Mutations in a minibinder against a DUF6883 domain

The target was the DUF6883 domain-containing protein from Verrucomicrobia subdivision 6.

Target sequence: MSSHDWQIEKSKITDYLLNERHPQGKAKALWFQSHGFHRKKWRVLLNSIRALLENRESEVMTNSPFGCRIVIRGTIPTPQGNPVRIITVWQRDRQTLAPRLITAYPDRR

Starting binder sequence: QKYYEYAHDMPQEEFLKLRKELKEILAERGYTISDEEAEELMHVVMPPEFYQLLEEEGIEKAADYVESVYRKVQ

A model of the two together, with the target as the first chain:
């Protein structure tokens, strides 16, 4: 299954990752905004995360009866020009389904 | 009983309780982690699996799950 089939929901970006009013997502939103991402241009962040899937620095999987969590580290382009390192977490409910984005945040490693 | 698939969908009180519990679990196992690290771990530790293990198997099995995930993502 191609990484182009991996799902990144608009609402994950607009309502969580770029939503400074989300109680668990505020720090992430402020961090992404500090690098030039804006909620009104949510596709820019979507495209940066999709670019990560083409240049994965690491990939770790954890399995459970509830599905598989996939942790991918890498570098993304930013609107301000300086690339940044991030971690993305994905959920695959079944082996036959495309993973979907859970969250993304800075990689401080 | 209502299970949240994702940590970021949890009510804030439950989110903070789970964050604290994961820190305490790992501290007992010899790992000291920050609040930020615990929040990151909460996105890989699946809340329904954690709570199901805790309820059905007890704290030591739930802690084994948390530790195994933590060691994998380091």

All structures and binding outcomes described here were computed, and none was measured.

1. P48E, in the binder's third helix, ranked about level with the starting sequence. Pro48 had packed against Phe66 in a target loop, and glutamate did the same, suggesting that this contact did not need the proline ring. The starting sequence remained the parent.

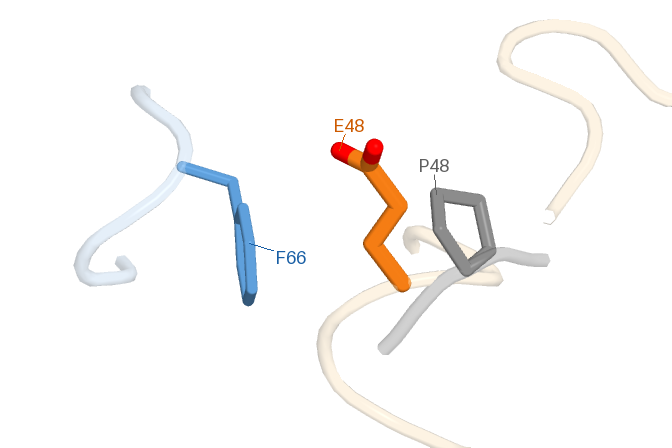
P48E beside target Phe66, with the old side chain in gray, the new one in orange and the target's residues in blue. Throughout, dashed lines are the polar contacts of just the one model drawn; the text follows the consensus of the predictions, so the two can differ.

2. V73D, in the fourth helix, was strongly disfavored by the calculation. Val73 had made a backbone hydrogen bond to target Arg73. Aspartate replaced it with salt bridges to target Arg73 and Arg109 and a backbone hydrogen bond to Arg109. Elsewhere, binder Tyr6 gained packing on target Arg100, but Glu5 and His8 lost hydrogen bonds to target Arg69 and Ile102, and Val44 left target Val89. The new charge pairs may have come at the cost of the wider fit.

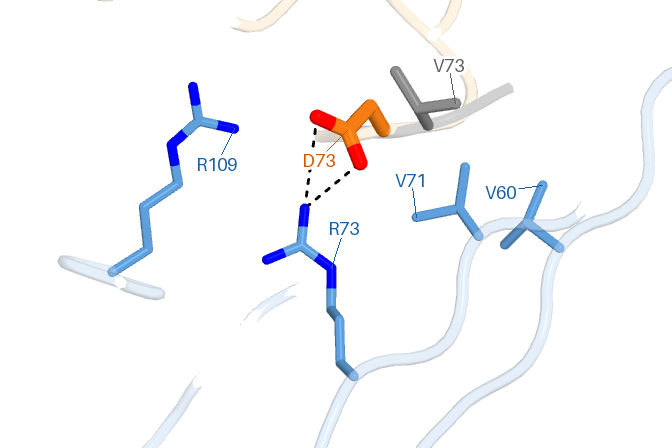
V73D with target Val60, Val71, Arg73 and Arg109.

3. H43F, in the second helix, lowered the predicted affinity. Phenylalanine kept the backbone hydrogen bond to target Arg69 and the packing on Thr103, but its nonpolar ring could not reproduce histidine's hydrogen bond to Lys28. Binder His8 also lost its bond to the backbone of target Ile102, while Met46 gained packing on target Gly67. The lost polar contacts probably contributed to the drop.

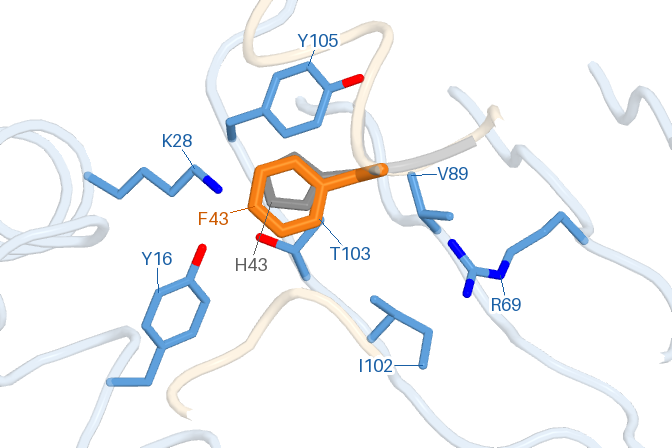
H43F with target Lys28, Arg69, Thr103 and their neighbors.

4. Y6N, in the loop near the binder's N-terminus, scored above the parent sequence. Tyr6 had hydrogen-bonded to target Arg100 and packed on Ile102. Asparagine kept that packing and bonded to target Arg69 instead. A short, neutral amide can accept a hydrogen bond from arginine and may have fitted this site more easily than the bulky ring. This variant became the parent sequence.

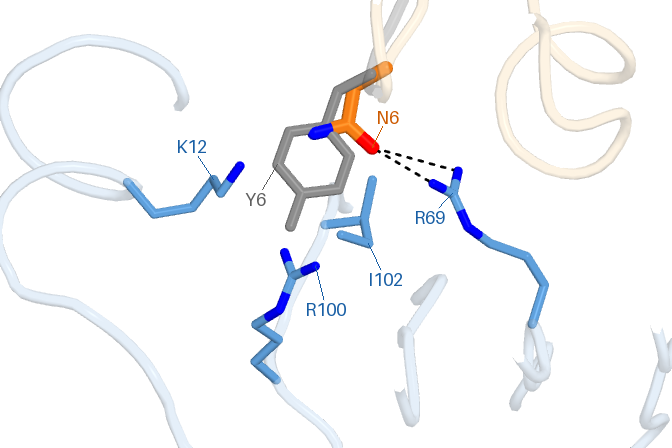
Y6N with target Lys12, Arg69, Arg100 and Ile102.

5. V73E was less likely to bind than the new parent, by the model. Glutamate formed a salt bridge with target Arg73 and packed on Val71, and binder His43 and Lys72 picked up contacts as well. As with aspartate, however, the backbone hydrogen bond to target Arg73 disappeared, and pairing the charges apparently did not compensate.

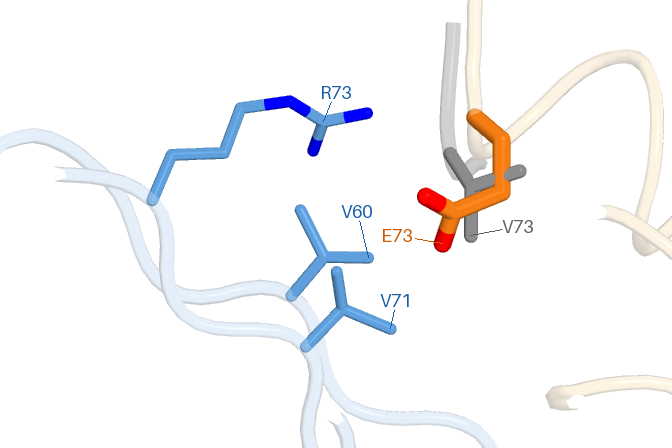
V73E with target Val60, Val71 and Arg73.

6. V69A, in the fourth helix, ranked lower than the parent sequence. Val69 had rested against Thr62 on a target strand, whereas alanine made no lasting contact with the target. Binder Val44 also lost its packing on target Val71. A lone methyl group was probably too small to support this patch.

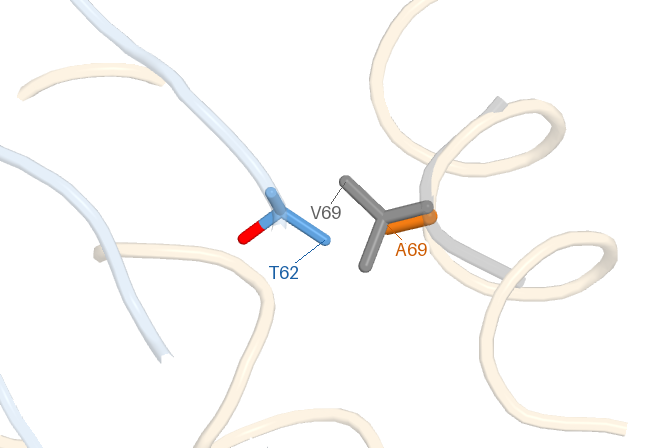
V69A beside target Thr62.

7. E40D, in the second helix, left the predicted affinity essentially unchanged. Like glutamate, aspartate packed on target Tyr105 and formed a salt bridge with Arg108. It added a backbone hydrogen bond to Tyr105, and binder Val73 gained packing on target Val71. The two acids seemed interchangeable here, and Glu40 stayed in the parent.

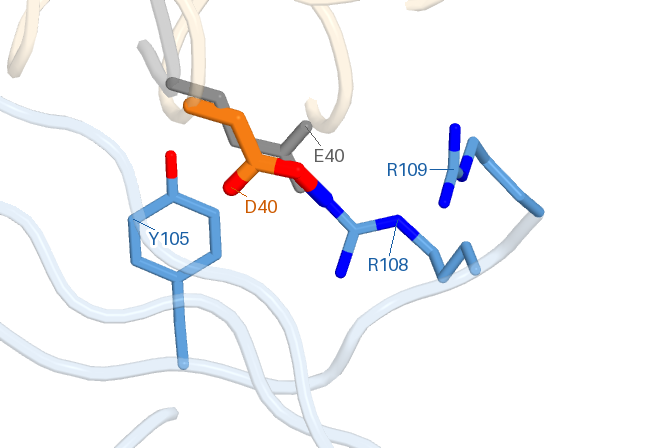
E40D with target Tyr105, Arg108 and Arg109.

8. E49D, in the third helix, scored far below the parent sequence. Both acids hydrogen-bonded to target Ser64 and packed on Ser64 and Phe66, and binder Gln74 even gained a backbone hydrogen bond to target Arg109. The contacts did not explain the drop. Aspartate's shorter reach or weaker helix preference might have mattered.

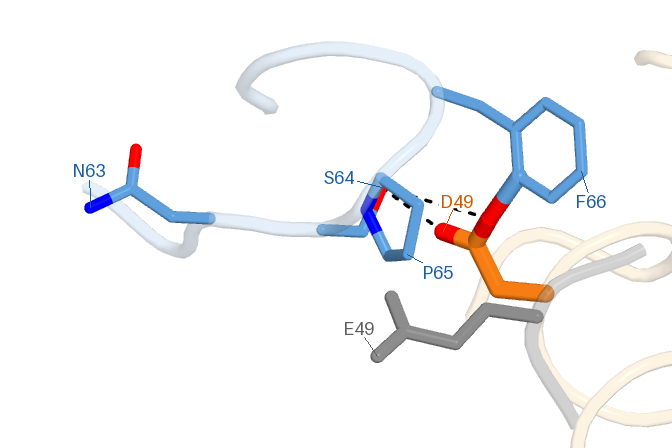
E49D with the target segment from Asn63 to Phe66.

9. The calculation disfavored K72E, a charge reversal in the fourth helix. Lys72 had only grazed target Val60, Met61 and Thr62, while glutamate packed on Val60 and Thr62. Those residues offer no positive charge to pair with an acid, which may be why the added packing did not help.

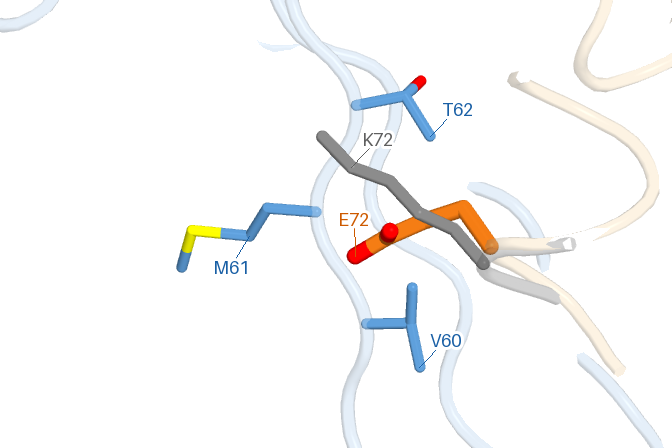
K72E with target Val60, Met61 and Thr62.

10. With V73S, predicted affinity was lower than for the parent. Serine made a backbone hydrogen bond to target Arg109 in place of valine's bond to Arg73. Binder His43 gained packing on target Tyr105, and Lys72 bonded to the backbone of target Met61. Since serine is neutral, negative charge alone could not account for the earlier losses at this position.

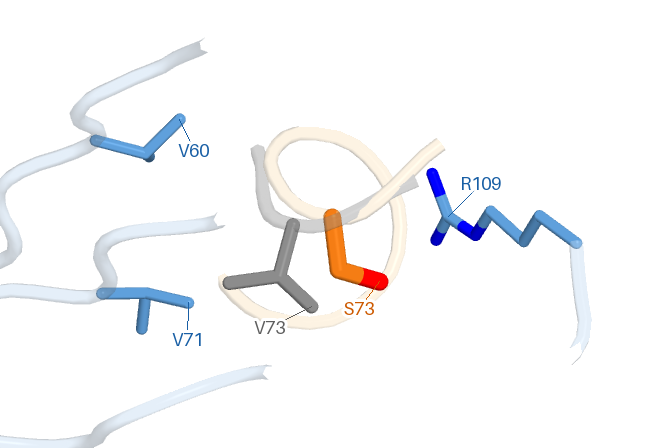
V73S with target Val60, Val71 and Arg109.

11. M46L, in the loop between the second and third helices, was much less likely to bind, by the model. Met46 had packed against target Phe66 and Arg69. The leucine variant could not be placed reliably on the target, so its contacts were unknown. Leucine is similarly hydrophobic but branched, suggesting that methionine's slender, flexible shape mattered.

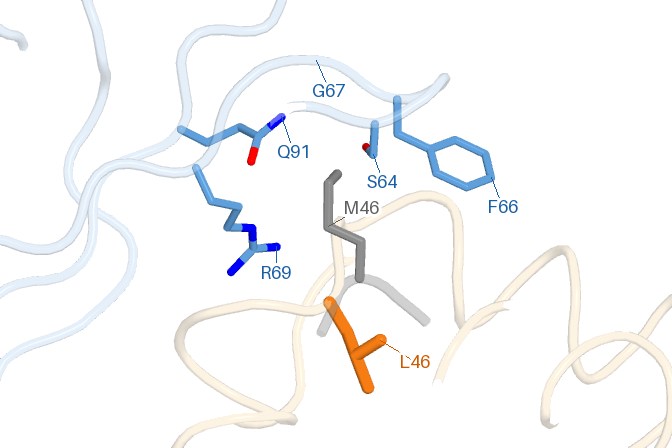
M46L with target Phe66, Arg69 and nearby residues.

12. H43F, now made in the parent carrying Asn6, again ranked lower. Phenylalanine preserved the contacts with target Arg69 and Thr103 and lost the hydrogen bond to Lys28. This time no contacts changed elsewhere, which pointed more directly to the value of histidine's polar ring.

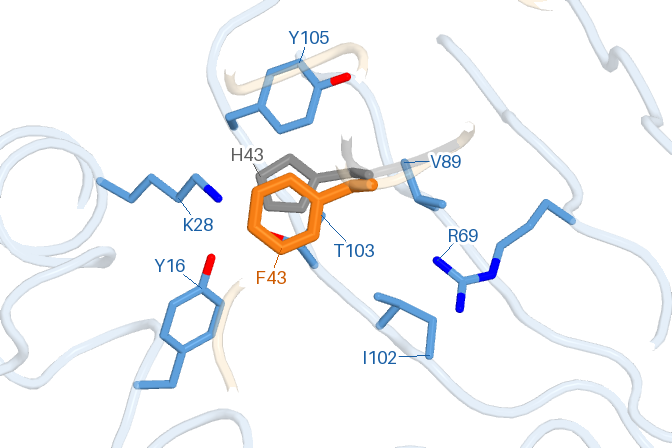
H43F with target Lys28, Arg69, Thr103 and surrounding residues.

13. F15L, in the first helix, sharply reduced the predicted affinity. Both side chains packed on Gln24 in a target loop, so the contacts left the result unexplained. The flat aromatic ring may have covered the glutamine better or helped to support the binder's own fold.

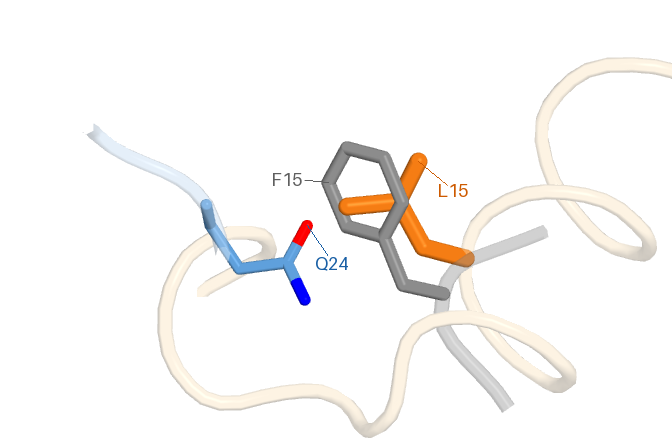
F15L beside target Gln24.

14. V73Y scored below the parent sequence. Tyrosine packed on target Val60, Thr62 and Val71 and hydrogen-bonded to Thr62 and the Val60 backbone. Binder His43 and Lys72 also gained contacts, but Val44 lost its packing on target Val71. Like every other replacement here, tyrosine gave up the backbone bond to target Arg73, suggesting that valine seated the end of this helix better.

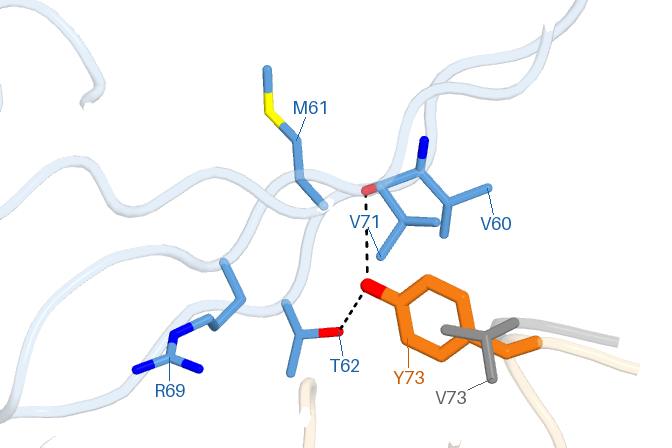
V73Y with target Val60, Thr62, Val71 and their neighbors.

15. V44L, in the second helix, was disfavored by the calculation. Val44 had packed on target Thr62, Val71 and Val89, and leucine kept only the valines, while binder Lys72 settled on Thr62. Binder Gln52 left target Phe66, and Val73 lost its backbone bond to target Arg73. The larger side chain may have nudged the binder out of position.

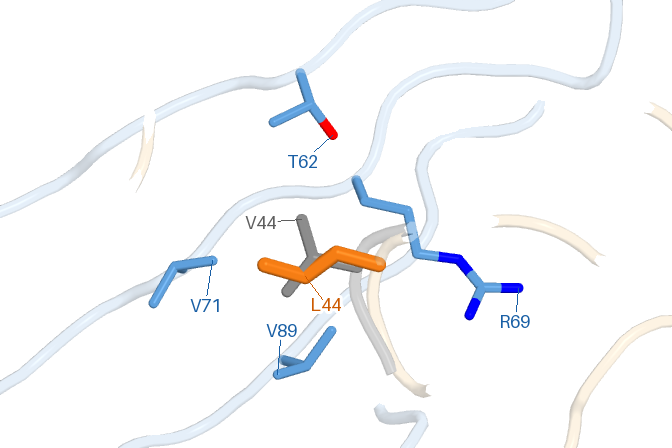
V44L with target Thr62, Arg69, Val71 and Val89.

16. Predicted affinity was higher with E40L. The position gave up its packing on target Tyr105 and its salt bridge with Arg108, and leucine packed on Ile87 instead. Binder Glu36 and Glu39 moved onto Tyr105, with Glu39 forming a hydrogen bond. Hydrophobic contact with the target's strands, together with this rearrangement, apparently outweighed both the lost salt bridge and the loss of the bond from binder His43 to target Lys28. The variant, carrying Y6N/E40L, became the parent sequence.

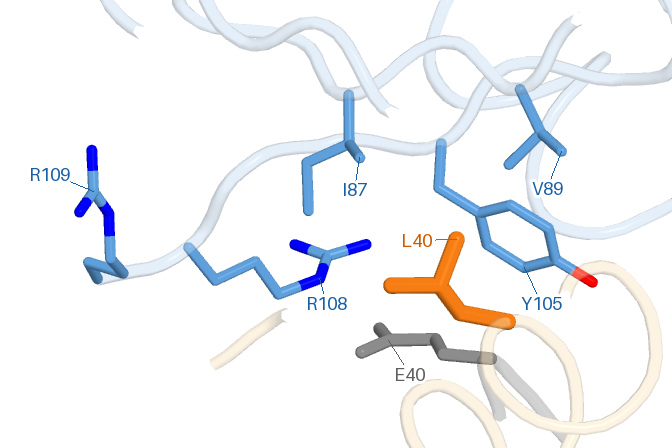
E40L with target Ile87, Val89, Tyr105, Arg108 and Arg109.

17. M46V ranked far lower than that parent. Valine still packed on target Arg69 but no longer reached Phe66. Binder Glu36 lost its packing on target Tyr105, Glu39 lost its hydrogen bond there, and Lys72 left target Val60. Taken with the leucine result, this suggested that the site needed a long, unbranched side chain.

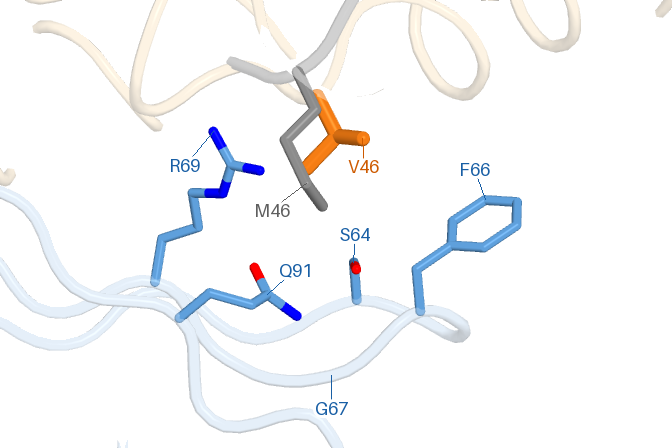
M46V with target Phe66, Arg69 and nearby residues.

18. L18F, in the first helix, was favored by the calculation. Neither residue made sustained contact with the target, so the effect was presumably indirect, perhaps through packing within the binder. Binder Leu40 gained packing on target Val71, His43 regained its bond to target Lys28, and Lys72 packed on target Thr62. Meanwhile, Glu36 lost its contacts with target Tyr105 and Arg108, and Glu39 lost its hydrogen bond to Tyr105. The mutation was kept.

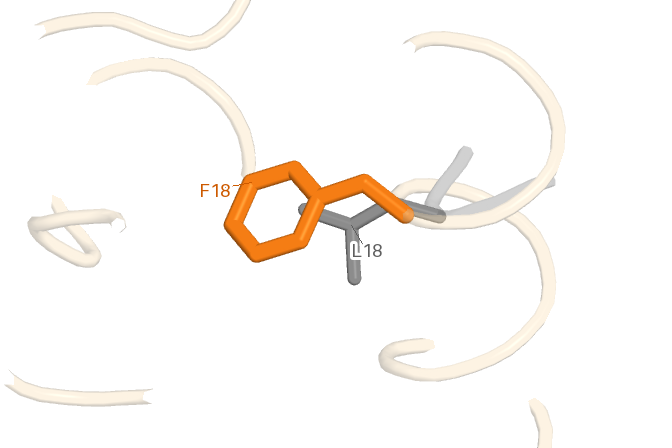
L18F, with no target residue close enough to be drawn.

The best design carried Y6N/L18F/E40L. It ranked far higher than the starting sequence, and its interface was predicted with confidence.

Final binder sequence: QKYYENAHDMPQEEFLKFRKELKEILAERGYTISDEEAELLMHVVMPPEFYQLLEEEGIEKAADYVESVYRKVQ

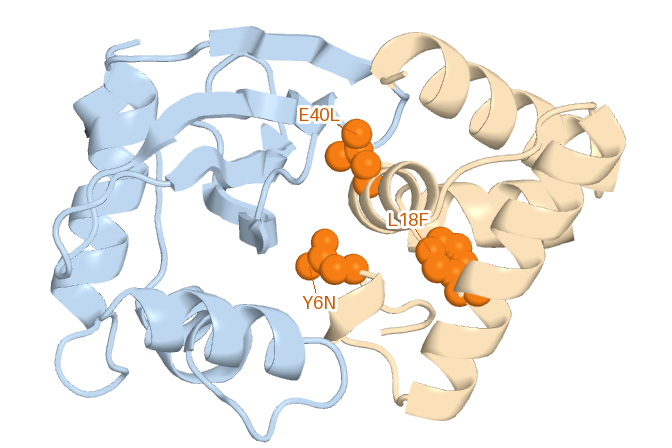
The whole final complex, with the target in pale blue, the binder in pale orange and the side chains that differ from the start as orange spheres.

The predictions favored a closely fitted second helix over the target's strands. There, binder position 40 preferred leucine to an acid and ended up on target Val71, position 44 preferred compact valine against Thr62 and Val89, and position 43 preferred histidine, which could bond to Lys28 while packing on nearby residues. The target loop around Phe66 was best served by unbranched Met46 and full-length Glu49, while position 48 accepted proline or glutamate.

Toward the binder's N-terminus, the calculation favored a small amide at position 6 against target Arg69 and Ile102, an aromatic ring at 15 against target Gln24, and phenylalanine at 18, away from the interface. Binder Glu5, His8 and Met10 supplied further polar contacts but were not varied. In the fourth helix, Val69, Lys72 and Val73 outranked every replacement tried, although neither valine kept a steady target contact in the final model.

The predictions argued most strongly against branched residues at binder position 46, aspartate at 49 or 73, and leucine at 15. Several of these changes looked conservative, and extra salt bridges or packing at the end of the fourth helix did not raise predicted affinity.